Researcher: The target is a cupin 2 conserved barrel domain protein from Betaproteobacteria: MTLLKFFLIAFVLVLPQHGHADDSRKHYYTDIPGIEANVLIKTTTSWNGAKLPSYGEGQPEITIIRYRFAPGASIPMHMHPVINAGVLLQGELHIFTKTGEKISLKAGEPLVELFKEWHYGSNPGVEPVDLIVVYAGTVGTPLTIREK

The starting binder is an antibody Fv: VH: EVQLQESGPSLVKPSQTLSLTCSVTGDSVAENVWSWIRKFPGNKLEYMGYIRVDGIAYYHPSLKSRISITRDTSKNQHYLQLSSVTTEDTATYYCANLANGYWGEGTLVTVSA VL: DIVLTQSPATLSVTPGDSVSLSCRASQSVYSKLHWYQQKSHESPRLLIKYADTLFSGIPSRFSGSGSGTDFTLSINSVETEDFGMYFCQQTSSDPLTFGGGTKLEIK

How does it sit?

Modeller: It has no reliable placement on the target. All structures and binding changes here are computed predictions, not measurements. HC and LC mark the binder's heavy and light chains, each numbered sequentially rather than by an antibody scheme.

Researcher: Where does LC S31K, in CDR-L1, stand against the starting design?

Modeller: Behind it in predicted binding. A small hydroxyl gives way to a long, positive side chain, but neither design settles into place, so contacts offer no explanation.

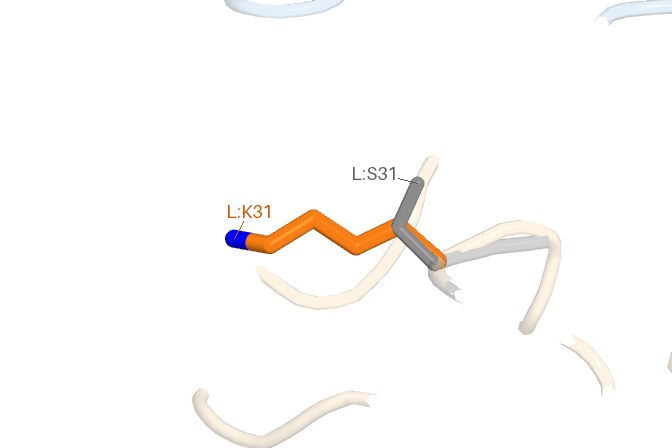
LC S31K with the old binder overlaid on the new pose and no target residue near enough to draw; close-ups show old side chains gray, new ones orange and target residues blue. Throughout, dashed lines are the polar contacts of just the one model drawn; the discussion ignores those that don't recur across predictions.

Researcher: What is expected of LC Y50V, in CDR-L2?

Modeller: Probably diminished binding. Valine lacks tyrosine's ring and hydroxyl, though with the pose still uncertain I cannot name a lost contact.

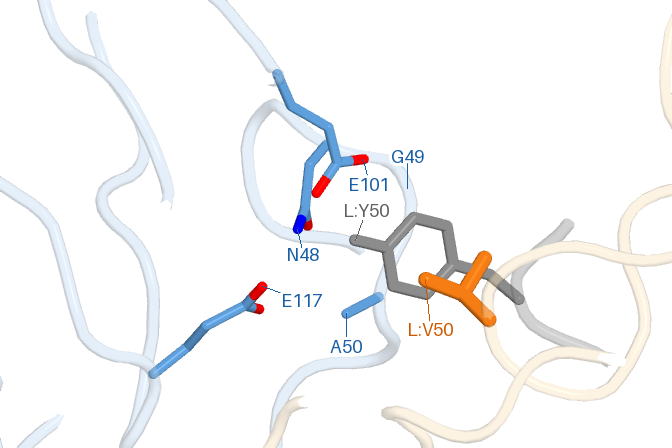
LC Y50V with target Asn48, Gly49, Ala50, Glu101 and Glu117.

Researcher: Does LC Y50E help or harm?

Modeller: It harms predicted binding. The placement stays unresolved with an acid here too, so the starting design remains the incumbent.

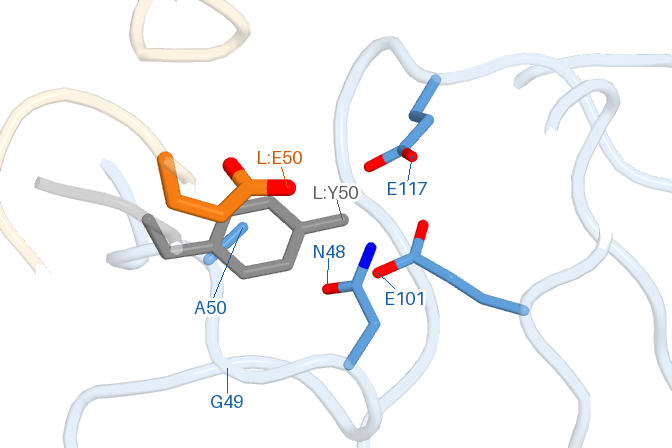
LC Y50E with target Asn48, Gly49, Ala50, Glu101 and Glu117.

Researcher: Does LC D94Y, in CDR-L3, tighten or loosen the modelled complex?

Modeller: It tightens it and becomes the incumbent. A definite pose emerges, with LC Tyr94 lying against target Lys98. The ring plausibly gives that lysine's hydrocarbon stem a surface that aspartate cannot.

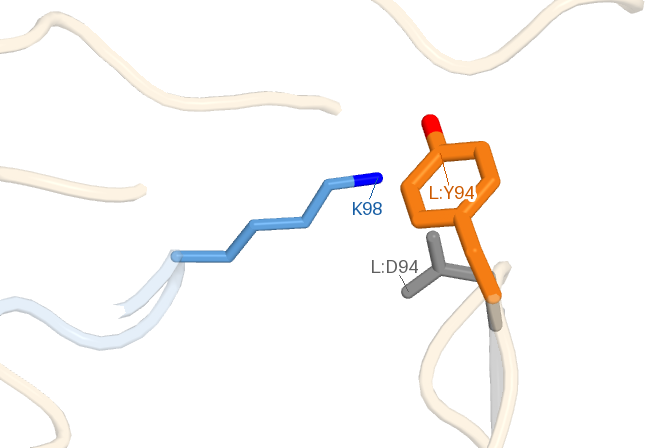
LC D94Y with target Lys98.

Researcher: Where does the framework mutation LC K49P stand?

Modeller: Far behind the incumbent in predicted binding. LC Lys49 forms a salt bridge with target Glu101; with proline, the whole pose becomes uncertain. Lost charge pairing and a distorted backbone could both contribute.

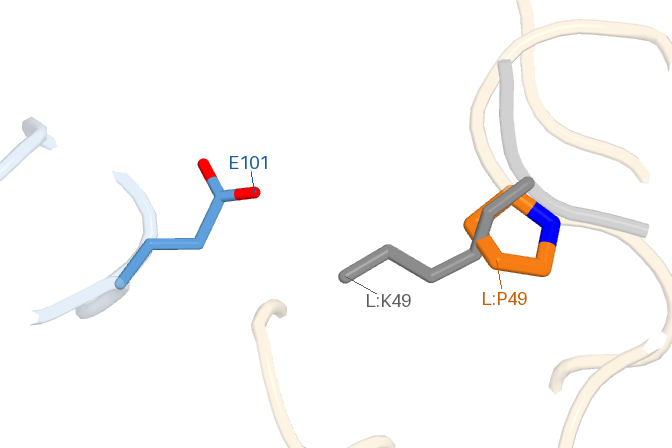
LC K49P with target Glu101.

Researcher: What is expected of LC P95V, in CDR-L3?

Modeller: Probably improved binding, and it carries forward. Neither residue makes lasting target contact. However, neighboring LC Tyr94 gains a backbone hydrogen bond to target Lys98, packing against Trp118 and a hydrogen bond to Glu147, while LC Lys32 loses its bond to the target's Lys116 backbone. Removing proline may let the loop seat its tyrosine better.

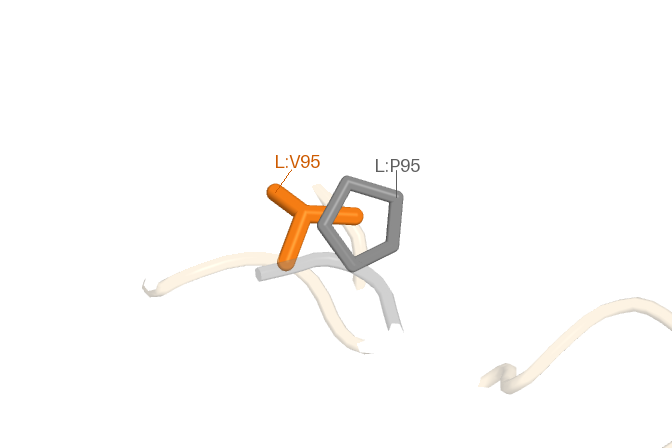
LC P95V, with no target residue near enough to draw.

Researcher: Does LC D52Y, in CDR-L2, help or harm?

Modeller: It harms predicted binding. Aspartate forms a salt bridge with target Lys51, whereas tyrosine only rests against it. This lysine seems to prefer an opposite charge to a ring.

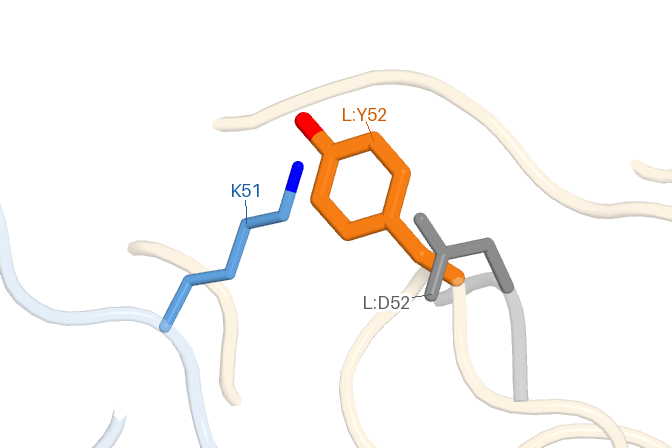
LC D52Y with target Lys51.

Researcher: Does LC K32H, in CDR-L1, tighten or loosen the modelled complex?

Modeller: It tightens it, giving a new incumbent. Lysine hydrogen-bonds to the target's Phe115 backbone and lies against Lys116 and Glu117. Histidine gives up that packing but bonds to the backbones of both Phe115 and Lys116, while LC Tyr50 loses contact with target Gly49. A compact polar ring may match this loop backbone better.

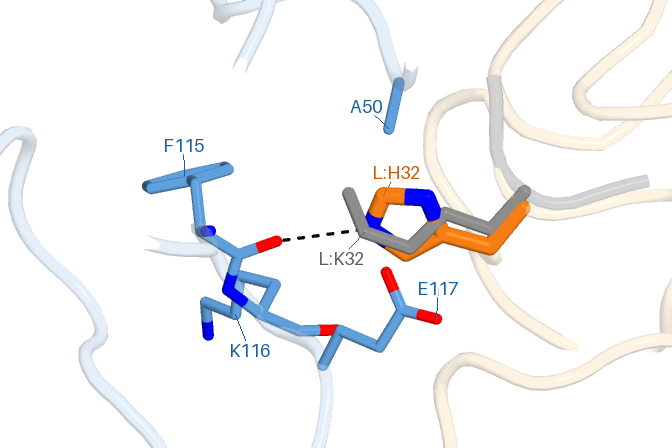
LC K32H with target Ala50, Phe115, Lys116 and Glu117.

Researcher: Where does LC Y30E, also in CDR-L1, stand?

Modeller: About level in predicted binding, so tyrosine stays. Both residues nestle against target Phe115 and Lys116, and glutamate replaces a hydrogen bond to Lys116 with a salt bridge. LC Tyr50 also regains contact with target Gly49. Either chemistry appears acceptable.

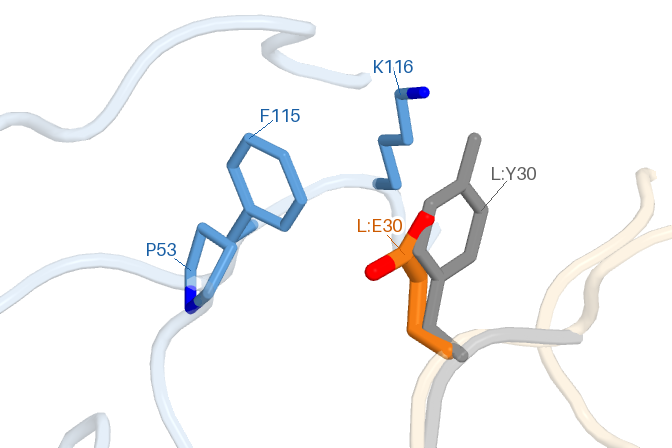
LC Y30E with target Pro53, Phe115 and Lys116.

Researcher: What is expected of LC T53K, in CDR-L2?

Modeller: Probably unchanged binding, and it is not kept. Threonine grazes target Lys51 and lysine grazes Gly49, suggesting a peripheral position.

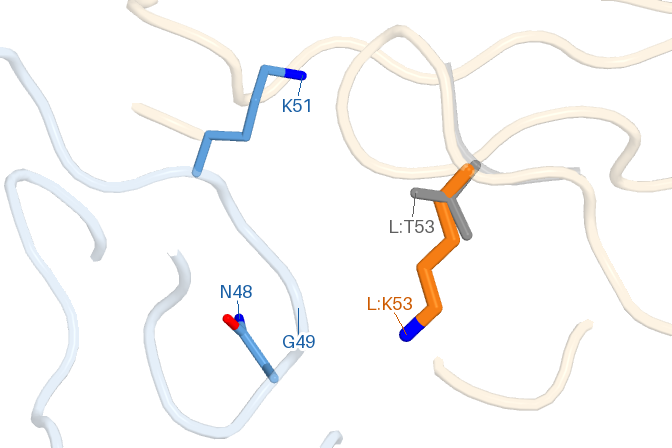
LC T53K with target Asn48, Gly49 and Lys51.

Researcher: Does LC L96K, in CDR-L3, help or harm?

Modeller: It harms predicted binding badly. Leucine only brushes target Lys98 and Thr99, yet with lysine the binder loses its defined placement. A positive charge beside target Lys98 may be unwelcome, or leucine may support the loop.

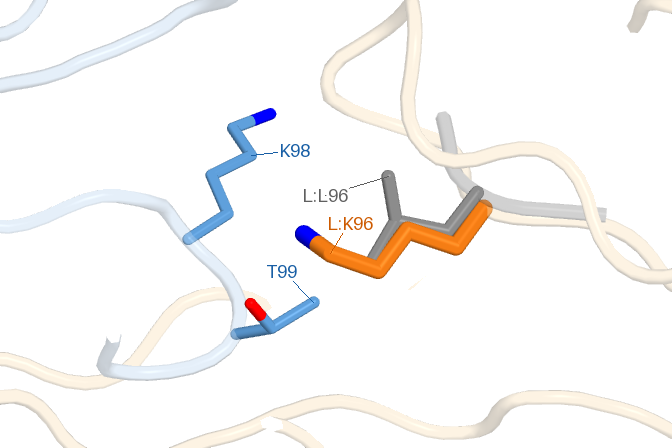
LC L96K overlaid on the earlier pose, with target Lys98 and Thr99.

Researcher: Does HC Y50R, in CDR-H2, tighten or loosen the modelled complex?

Modeller: It loosens it greatly. Arginine retains tyrosine's contact with target Lys98 and adds a hydrogen bond to its backbone. LC Ser93 also bonds to that lysine, and LC Tyr50 meets target Gly49. But LC Tyr94 trades packing on target Lys98 for Met77, and LC Ser92 loses its bond to the target's Lys116 backbone. I infer that the added positive charge disturbs the fit around Lys98.

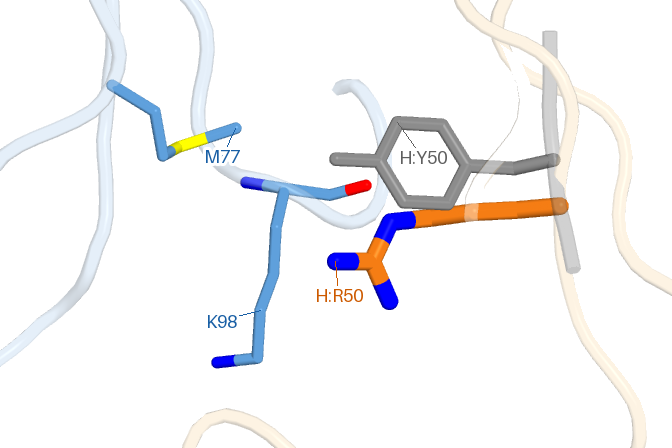
HC Y50R with target Met77 and Lys98.

Researcher: Where does LC Y50G stand?

Modeller: Behind the incumbent in predicted binding. In this pose, LC Tyr50 hydrogen-bonds to target Asn48, Glu101 and Glu117, packs against these and Ala50, and bonds through its backbone to Lys51. Glycine keeps none of this steadily, and LC His32 loses its bond to target Lys116. New HC contacts with target Ser74, Met77 and Phe96 apparently cannot compensate.

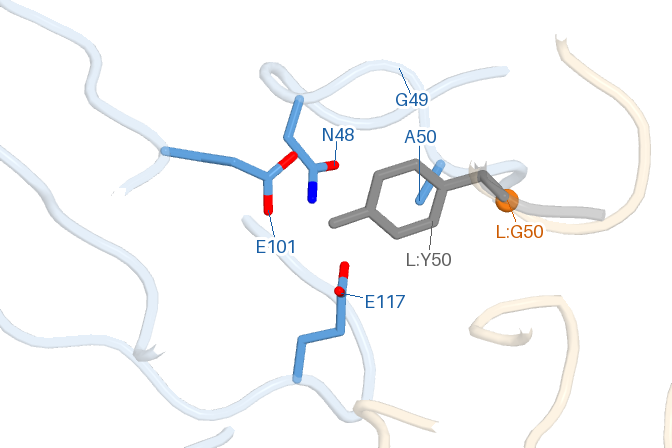
LC Y50G with target Asn48, Gly49, Ala50, Glu101 and Glu117.

Researcher: What is expected of HC R52K, in CDR-H2?

Modeller: Probably unchanged binding, so arginine stays. Both long, positive side chains lie against target Tyr120. HC Val33 gains contact with target Phe96 and Tyr120, and the HC Val53 backbone bonds to Tyr120, without a clear benefit.

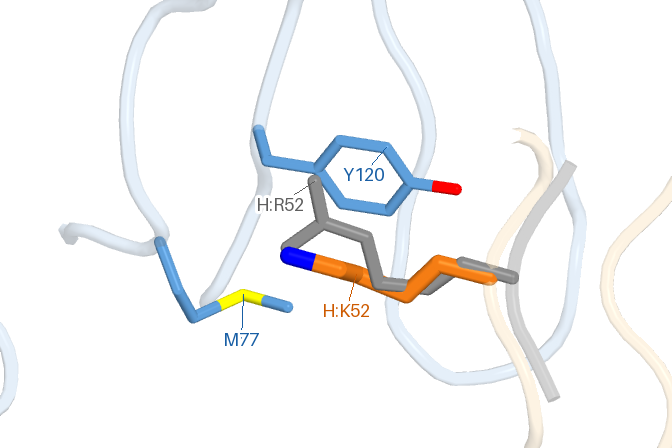
HC R52K with target Met77 and Tyr120.

Researcher: Does LC S31E help or harm?

Modeller: It harms predicted binding severely. Serine hydrogen-bonds to the target's Lys51 backbone; glutamate merely leans on that residue without forming a salt bridge, while LC His32 gains contact with target Glu117. Since lysine also fared worse here, the position probably needs something small.

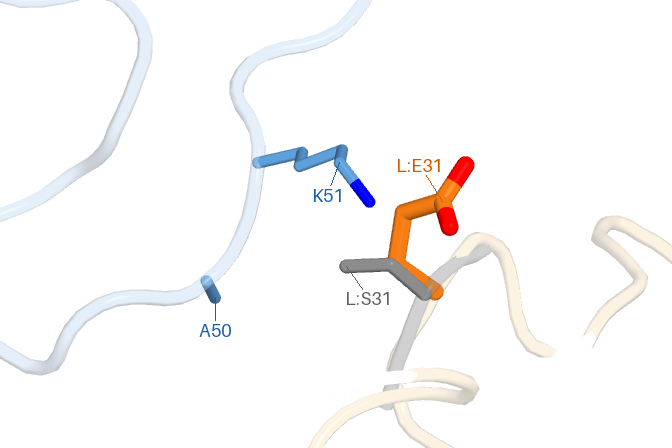
LC S31E with target Ala50 and Lys51.

Researcher: Does LC Y50M tighten or loosen the modelled complex?

Modeller: It loosens it. Methionine touches target Gly49 and Ala50 but loses tyrosine's hydrogen bonds. LC His32 gains a bond to target Glu117, and the HC picks up contacts with target Met77 and Tyr120. With valine, glutamate and glycine also falling short, the combination of ring and hydroxyl seems to matter.

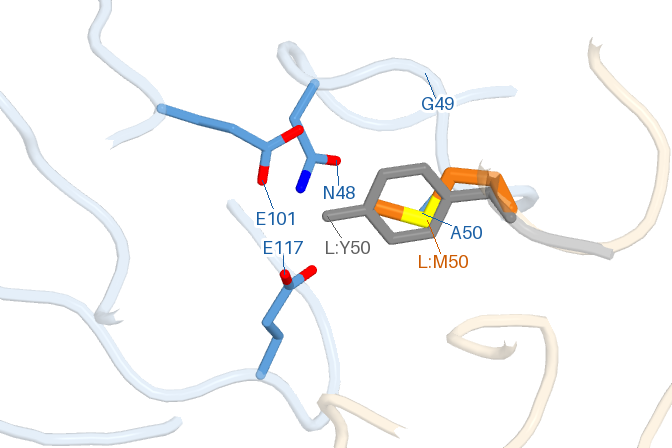
LC Y50M with target Asn48, Gly49, Ala50, Glu101 and Glu117.

Researcher: Which design is best overall?

Modeller: The one carrying LC D94Y+P95V+K32H. Its predicted binding is far better than the starting design's, with moderate confidence in the interface.

Its sequence is: VH: EVQLQESGPSLVKPSQTLSLTCSVTGDSVAENVWSWIRKFPGNKLEYMGYIRVDGIAYYHPSLKSRISITRDTSKNQHYLQLSSVTTEDTATYYCANLANGYWGEGTLVTVSA VL: DIVLTQSPATLSVTPGDSVSLSCRASQSVYSHLHWYQQKSHESPRLLIKYADTLFSGIPSRFSGSGSGTDFTLSINSVETEDFGMYFCQQTSSYVLTFGGGTKLEIK

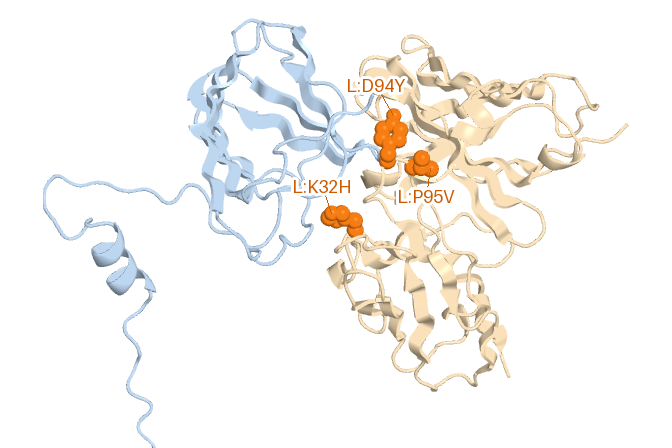
The final complex, with the target pale blue, the binder pale orange and side chains differing from the start as orange spheres.

Researcher: What does this target want from a binder?

Modeller: The predictions favor aromatic rings around target Lys98, supplied by LC Tyr94 and HC Tyr50, with valine rather than proline at LC 95. They favor LC Tyr50 linking target Asn48, Glu101 and Glu117, and opposite charges where salt bridges form: LC Lys49 for target Glu101, and LC Asp52 for target Lys51. Exposed target backbone suits compact hydrogen-bonding side chains, with LC Ser31 at Lys51, LC His32 at Phe115 and Lys116, and LC Ser92 at Lys116.

HC Val33, Val53, Leu98 and Ala99 cover target Phe96 and Thr99 through Glu101, and HC Tyr58 bonds to target Glu147, though these preferences are untested. LC 30, LC 53 and HC 52 each tolerate the alternative tried. The predictions argue against positive charges at LC 96 or HC 50, long charged residues at LC 31, proline at LC 49, and giving up LC Asp52 or LC Tyr50.